Substitutions in a nanobody designed against NifX

The target is protein NifX from Herbaspirillum seropedicae: MPWRWPRPFKEKAMKVAFATQELQRVEAHFGWAKNLAVFELWPNGYSFVQTHSFDGDLKEDGDEDKLAPKIEAIKECAILYVAAIGGSGAARVVANRIHPVKVAQAEPILDILDKLQEVLKGTPAPWLRKAMQKGQERVINFEEEV

The starting nanobody, numbered sequentially along its chain, is: QVQLVESGGGLVQAGGSLRLSCAASGFTFSGYIMAWFRRAPGKEREFVAAILWFLDLTFYTDSVKGRFTISRDHAKNTVSLQMNSLRPEDTAVYYCATGNSPDDYDYWGQGTRVTVSA

Predicted structure:
Amino acid sequence: MPWRWPRPFKEKAMKVAFATQELQRVEAHFGWAKNLAVFELWPNGYSFVQTHSFDGDLKEDGDEDKLAPKIEAIKECAILYVAAIGGSGAARVVANRIHPVKVAQAEPILDILDKLQEVLKGTPAPWLRKAMQKGQERVINFEEEV
Amino acid sequence: QVQLVESGGGLVQAGGSLRLSCAASGFTFSGYIMAWFRRAPGKEREFVAAILWFLDLTFYTDSVKGRFTISRDHAKNTVSLQMNSLRPEDTAVYYCATGNSPDDYDYWGQGTRVTVSA
């Protein structure tokens, strides 16, 4: 049986992604990021979801398709933290209802998570309340096998 | 290529301690979660503990919380599992694994046997 992360059963969570080269800080341009690290957050904590890696994309000059796999990987995320993002990339991210946030000083991923989790305890700004709603969209029940 | 080699298993009396070690190599692998699983005789493999390789974020199954501690050493390229207050129920083969999510482990070690006698 797959191990399940310890998010409290009753907590609703939103997913956030971080563009990162070394999985510690947000130091990557979205188009050249080696990794997209995904976490889920709720007011009293956060948990790790997964890392998406993009090996072989270190030469990403002019390749328009290099963003499609990255956007697909984070399509369920509400927020994307990046060091930089181009206008075309930003438009595509926003079209998928993902809110991009630019991080100016390569801030540690854990510091961002700690700050955001604290903001969720209080009265979040309207944009953040809207982002939280994406993670709470209606769920189509499958009785499925997976 | 990623390789995982466990060590530190053995026979120990109930209430005793053991420290397992997992040496990891081949860091071109995309997964950045390191985990310990165990399989008792006649039972399915179960999750024990995990750590994000580059972040100080750890996770434990309920039955080992407070007794087991997972840690990492970037300089030695190892992940360790300190097992204290061992019980006969902890008897199992312990496996080190790595992957990019808690549910998707691409690489596994061969395992190290831990036997806890009453």

All structures and binding changes described here come from computer prediction, and none from laboratory measurement.

1. The first candidate changes Asp103 to Tyr in the binder's CDR3. The starting design cannot be placed reliably on the target, so Asp103 has no known partners. The substitution is predicted to be neutral, and the start remains the running best. Placement is still too uncertain to assign contacts.

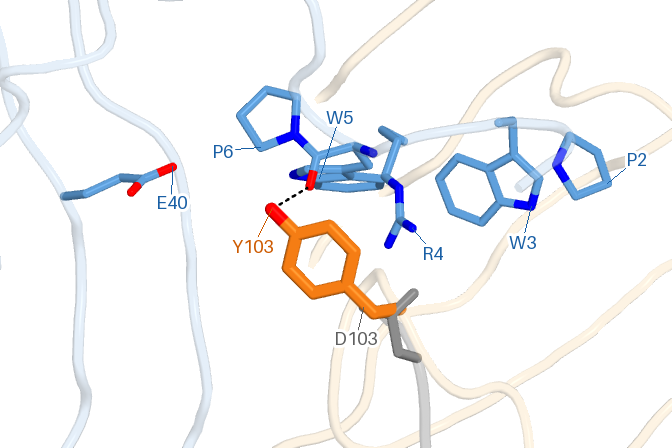
Asp103 to Tyr with target Trp3, Arg4, Trp5 and Glu40, showing the old side chain in gray, the new in orange and target residues in blue. These views use one predicted model apiece and draw its polar contacts as dashes; the description keeps to bonds found in a majority of the models.

2. Phe59 to Ile in CDR2 is combined with Asp103 to Tyr, again with no known contacts for the old residues. Computed binding goes down. Since Tyr103 alone is neutral, replacing the ring at position 59 is the likely cost, but there is no dependable pose to show why.

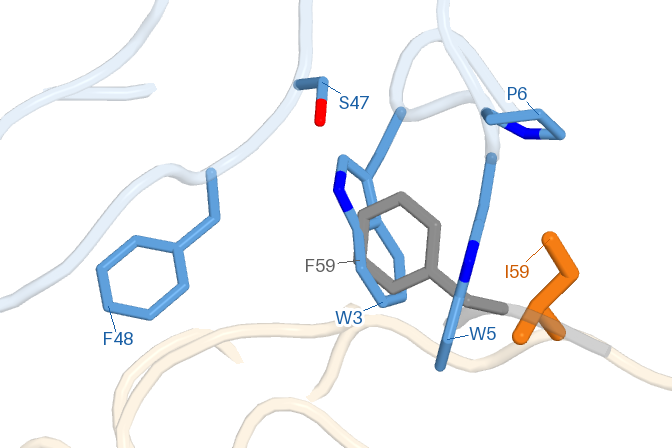
Phe59 to Ile, with target Trp3, Trp5, Ser47 and Phe48.

3. Two CDR2 neighbors with undefined partners change together, Phe54 to Gly and Leu55 to Ile. This candidate comes out behind in the prediction. It has no settled pose either, so contacts cannot explain the loss.

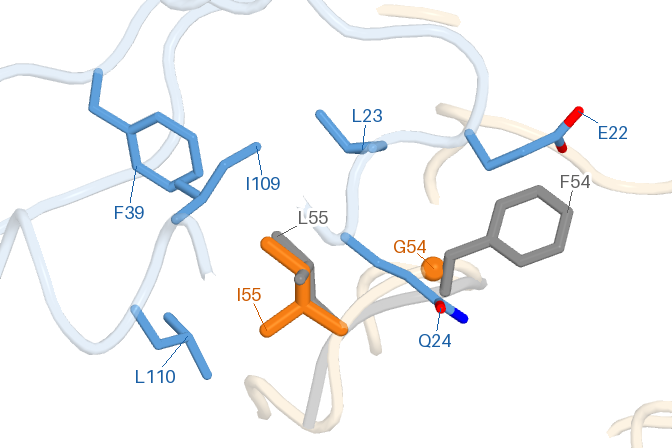
Phe54 to Gly and Leu55 to Ile, with target Leu23, Gln24, Phe39 and Leu110.

4. Still on the starting design, Tyr32 to Ser in CDR1 accompanies Pro102 to Trp in CDR3. Computed binding goes up sharply, and this becomes the running best. A defined pose appears: Ser32 hydrogen-bonds to target Thr51, while Trp102 lies against target Trp5 and makes a main-chain hydrogen bond with the backbone of target Val49. Proline lacks an amide hydrogen and restricts the backbone, so removing it may let CDR3 pair with this target strand, though neither substitution is tested alone.

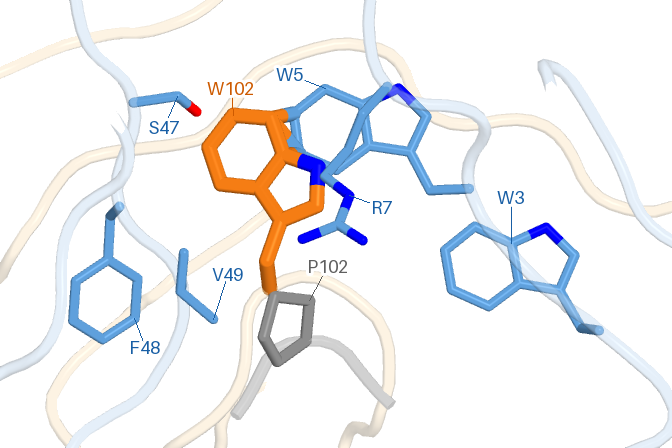
Pro102 to Trp, with target Trp5, Phe48 and Val49.

5. Ser32 to Tyr is paired with Asp104 to Ser. Ser32 bonds to target Thr51, whereas Asp104 in CDR3 has no stable partner. The pair is computed to be slightly unfavorable. Tyr32 makes no lasting contact, Ser104 only grazes target Pro2 and Trp3, and CDR2 loses contacts with target Gln24. That restoring tyrosine costs so little here suggests position 102 supplies most of the previous gain.

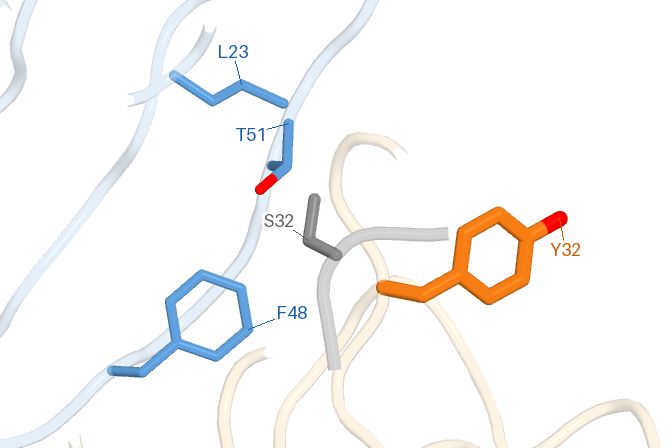
Ser32 to Tyr, with target Leu23, Phe48 and Thr51.

6. Tyr105 to Trp enlarges a CDR3 ring that rests on target Trp3. The substitution is predicted to be deleterious. Trp105 merely brushes target Met1, binder Phe37 also loses target Trp3, and the backbone bond to target Val49 disappears. The larger ring probably fits poorly and displaces its neighbors.

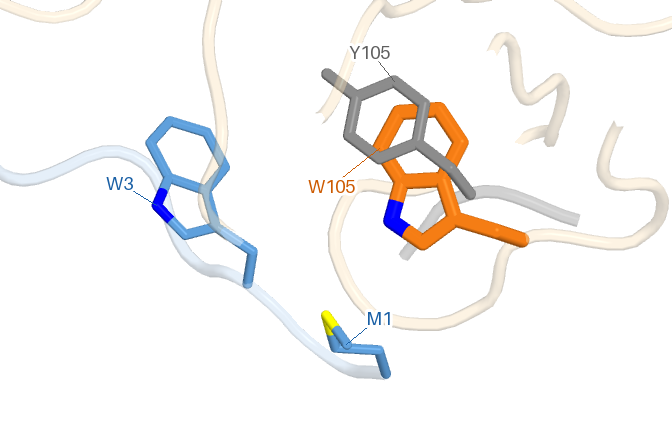
Tyr105 to Trp, with target Met1 and Trp3.

7. Ser32 to Asn and Leu57 to Phe alter the hydrogen-bond partner of target Thr51 and a CDR2 residue lying against target Tyr46. Computed binding goes down steeply, and the pose becomes unreliable. Both side chains grow, so crowding is plausible at either site.

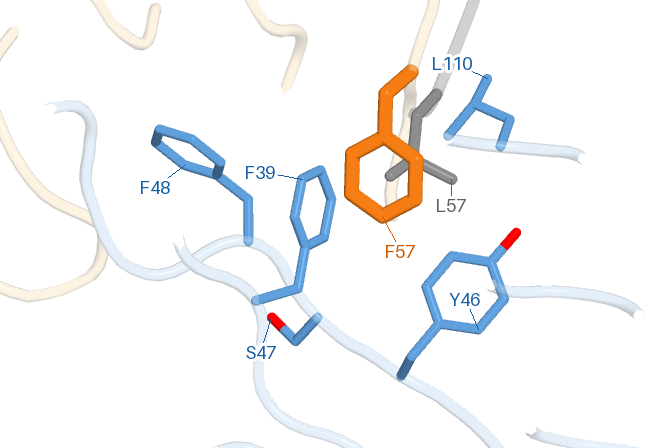
Leu57 to Phe, with target Phe39, Tyr46 and Leu110.

8. Asp103 to Ile replaces a carboxylate that forms a salt bridge with target Arg4. The candidate comes out far behind in the prediction and can no longer be placed with confidence. Isoleucine offers neither charge nor a side-chain hydrogen bond, which suggests that this position benefits from a polar group.

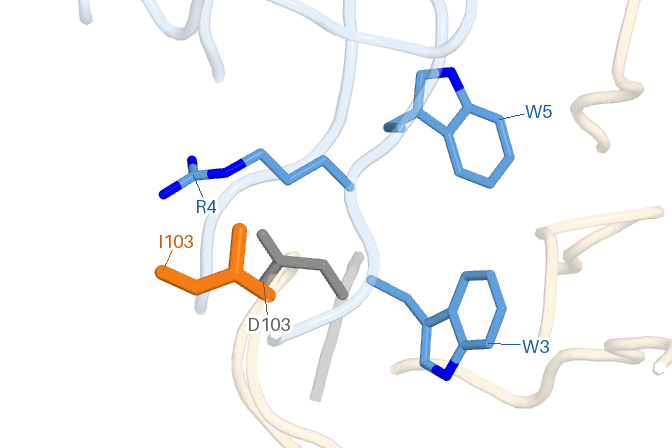
Asp103 to Ile, with target Trp3, Arg4 and Trp5.

9. Phe54 to Gly is now tried alone. Phe54 sits against target Leu23 and makes a backbone hydrogen bond to target Gln24. The change is computed to be strongly unfavorable, leaving no trustworthy pose. Glycine removes the packing surface and probably loosens the loop that presents the bond.

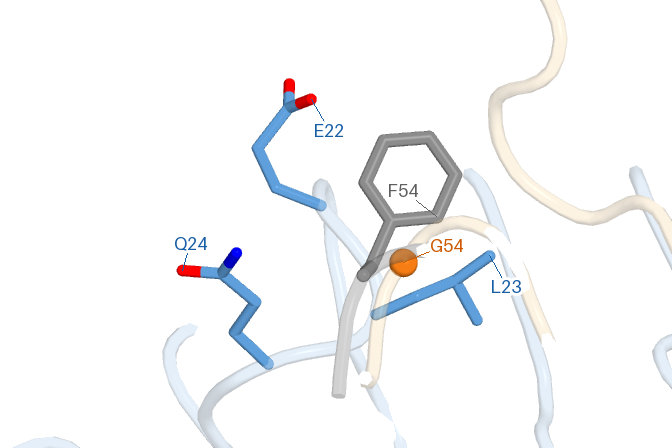
Phe54 to Gly, with target Glu22, Leu23 and Gln24.

10. Trp102 to Ala comes with Asp103 to Glu. Trp102 contacts target Trp5 and Val49, and Asp103 pairs with target Arg4. Computed binding goes up, and both substitutions enter the running best. Ala102 keeps the Val49 backbone bond and nestles against target Trp5 and Phe48, while Glu103 adds packing to the salt bridge. Binder Ile33 and Ala50 also reach target Trp5. A closer fit may explain the gain, though the two effects cannot be separated.

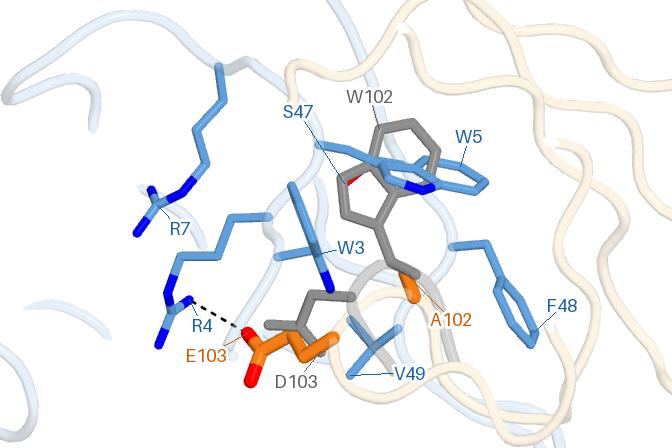
Trp102 to Ala and Asp103 to Glu, with target Arg4, Trp5, Phe48 and Val49.

11. Phe54 to Trp and Glu103 to Tyr change residues that lean on target Leu23 and Arg4, respectively. Together they are predicted to be neutral, so the running best stands. Trp54 keeps the old contacts and adds target Phe39 and Phe48. Tyr103 meets target Trp5, Val49 and Phe142 and hydrogen-bonds to target Glu40. However, binder Glu44 approaches target Glu144 and Glu145, and repulsion may offset the added packing.

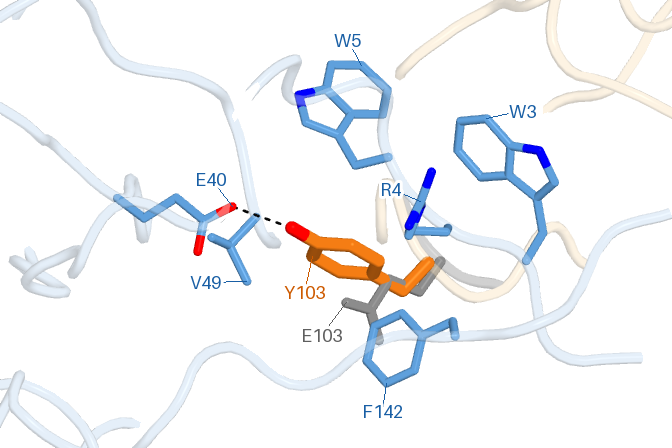
Glu103 to Tyr, with target Trp5, Glu40, Val49 and Phe142.

12. Glu103 to Tyr is made by itself, replacing the salt-bridge partner of target Arg4. It is predicted to be beneficial and becomes the running best. The ring lies against target Trp5 and Val49 and the residue hydrogen-bonds to target Glu40, so tyrosine probably suits the site by combining packing with a polar group. By comparison, Trp54 appears to cancel this gain in candidate 11. Tyr103 is neutral in candidate 1, so its value depends on the rest of the binder.

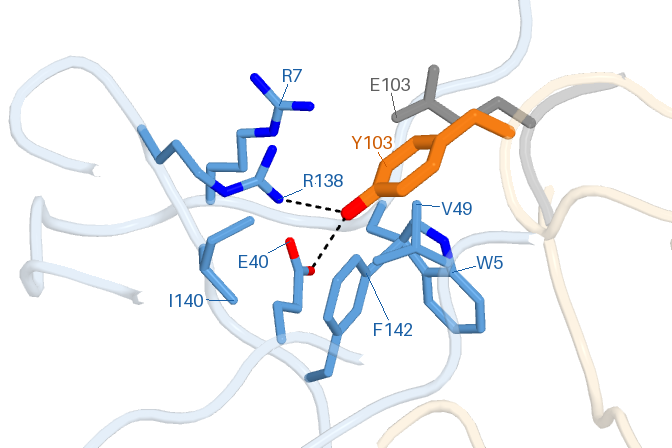
Glu103 to Tyr, with target Trp5, Arg7, Glu40 and Val49.

13. Tyr103 to Glu and Asp104 to Tyr move the ring from beside target Trp5, Val49 and Glu40 to a position with no regular partner. Computed binding goes down by a wide margin. Tyr104 touches target Trp3, Arg4, Trp5, Phe48 and Gln50, but the pose shifts, Glu103 is left unengaged, and binder Asn100 loses its backbone bond with target Thr51. The new contacts apparently cannot compensate for the disturbed arrangement.

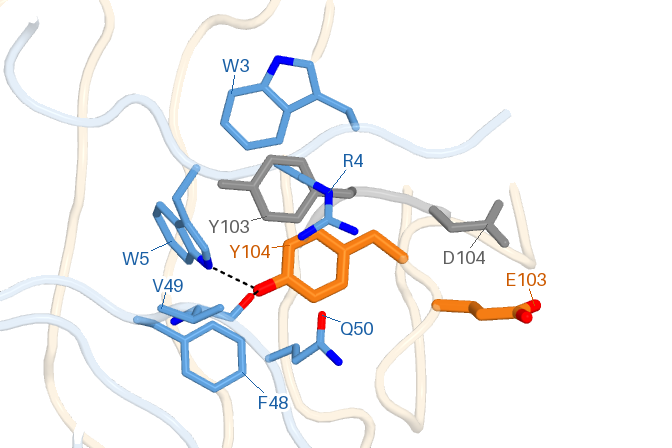
Tyr103 to Glu and Asp104 to Tyr, with the old binder overlaid on the new pose beside target Trp5, Phe48 and Val49.

14. Asp56 to Pro changes a CDR2 residue with no persistent target contact. Computed binding is essentially unchanged, and Asp56 stays. Pro56 reaches target Leu110, but binder Tyr103 loses its bond to target Glu40 and binder Phe54 leaves target Phe48, so gains and losses may balance.

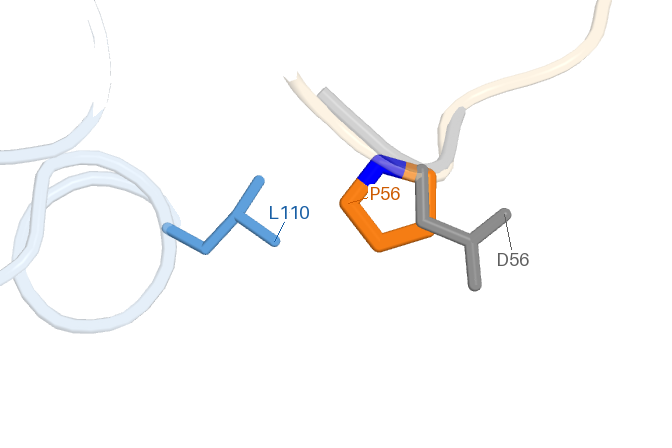
Asp56 to Pro, with target Leu110.

15. Leu52 to Met alters a CDR2 side chain set against target Phe39 and Phe48. The candidate comes out level in the prediction and is not kept. Methionine touches both rings, suggesting that a flexible hydrophobic chain of similar size can do the same job.

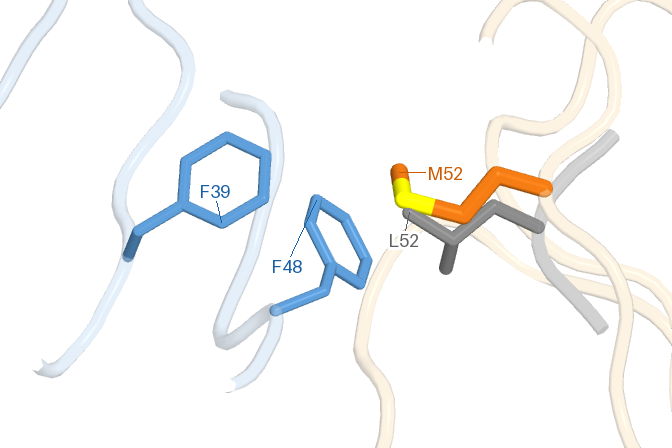
Leu52 to Met, with target Phe39 and Phe48.

16. Gly31 to Leu in CDR1 joins Leu52 to Ile. The Gly31 backbone bonds to target Thr51, and Leu52 spans target Phe39 and Phe48. The pair is predicted to be highly deleterious. Leu31 loses the bond, and Ile52 retains only Phe48. Position 31 may need glycine's backbone freedom, or isoleucine's branching may limit its reach.

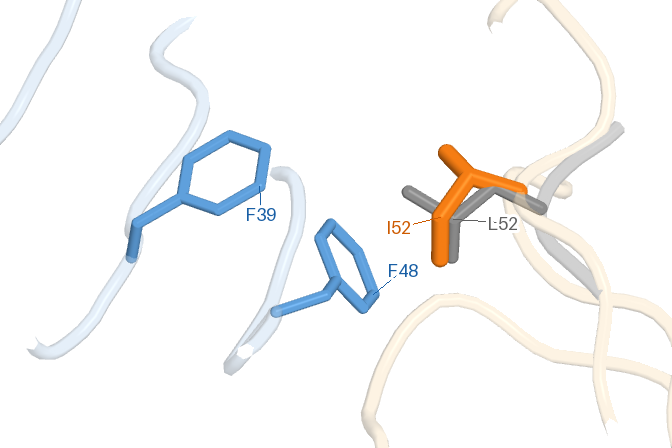
Leu52 to Ile, with target Phe39 and Phe48.

17. Leu55 to Met is combined with Tyr103 to Asn. Leu55 touches target Gln24, Phe39 and Leu110, and Tyr103 engages target Trp5, Val49 and Glu40. Computed binding holds about steady, and neither is carried forward. Met55 trades Gln24 for target Leu23 and Ile109, while Asn103 only skims target Trp3 and Trp5. Broader packing at position 55 may make up for the missing ring.

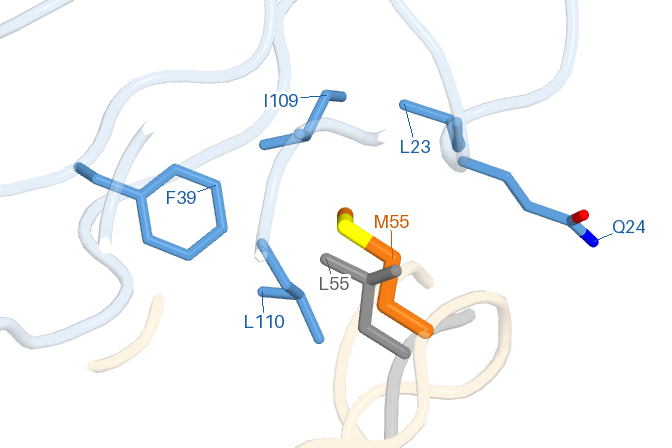
Leu55 to Met, with target Leu23, Phe39, Ile109 and Leu110.

18. Phe59 to Lys puts a charge where a ring meets target Trp5 and Ser47. This is computed to be very unfavorable. Lys59 touches target Trp3 and Trp5, but binder Phe47, Phe54 and Leu57 lose target Trp5, Phe48 and Leu110, respectively. Taken with isoleucine in candidate 2, this suggests that the site prefers an aromatic ring.

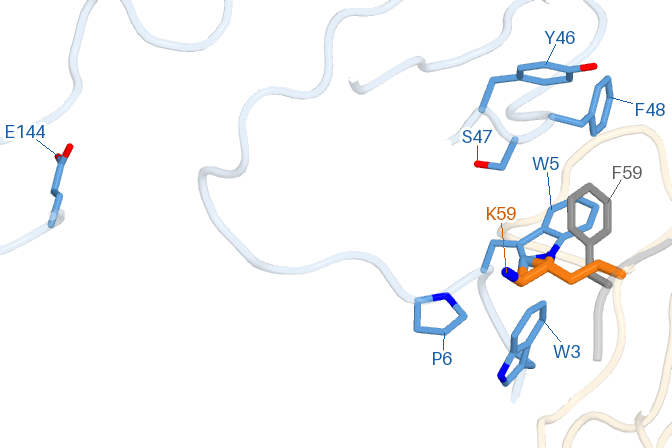
Phe59 to Lys, with target Trp3, Trp5 and Ser47.

19. Asn100 to Leu and Tyr103 to Leu change CDR3 where it pairs with the backbone of target Thr51 and where it meets target Trp5, Val49 and Glu40. The candidate falls far behind in the prediction, with no reliable pose. Losing the polar group at position 103 echoes candidate 8, but Leu100 could equally be responsible.

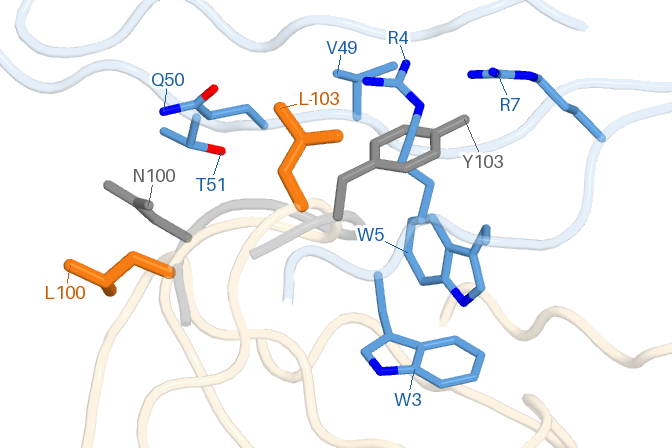
Asn100 to Leu and Tyr103 to Leu, with target Trp5, Val49 and Thr51.

The best design overall is candidate 12, carrying Tyr32 to Ser, Pro102 to Ala and Asp103 to Tyr: QVQLVESGGGLVQAGGSLRLSCAASGFTFSGSIMAWFRRAPGKEREFVAAILWFLDLTFYTDSVKGRFTISRDHAKNTVSLQMNSLRPEDTAVYYCATGNSAYDYDYWGQGTRVTVSA

It comes out far ahead of the start in the prediction, and its interface is modelled with moderate confidence.

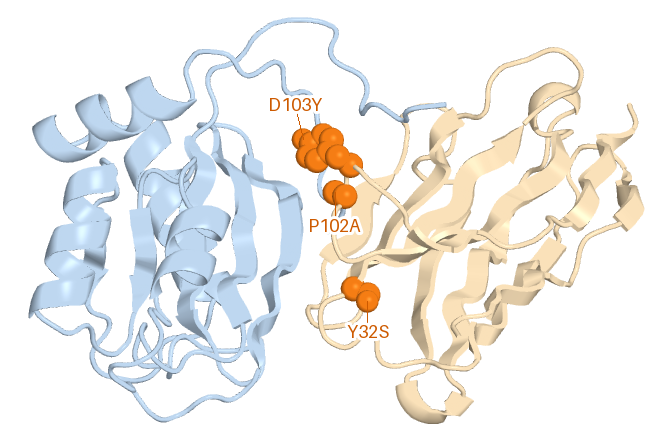
The final complex, with the target pale blue, the binder pale orange and side chains that differ from the start as orange spheres.

The predictions favor a binder that pairs its backbone with the target strand from Val49 to Thr51. Binder Asn100 and Ala102 provide that pairing, Ser101 rests on target Gln50, and Gly31 adds a backbone bond to target Thr51. Position 102 appears to need a residue other than proline, and alanine is large enough. At position 103 they favor tyrosine, which both packs and hydrogen-bonds to target Glu40, although acidic residues can instead engage target Arg4.

They also favor hydrophobic cover for target Leu23, Phe39, Tyr46, Phe48 and Leu110, supplied by binder Ile33, Leu52, Phe54, Leu55 and Leu57. Methionine is tolerated at position 52 and possibly at 55. Target Trp3 and Trp5 are met by aromatic rings, from binder Phe59 and the framework's Phe37 and Phe47.

The single substitutions that the predictions argue against are glycine at binder position 54, lysine at 59, isoleucine at 103 and tryptophan at 105. Changes at 31, 57, 100 and 104 lose only in pairs, so the evidence against each is weaker. Added contacts alone are a poor guide, since the predictions favor keeping the backbone pairing and the hydrophobic packing intact together.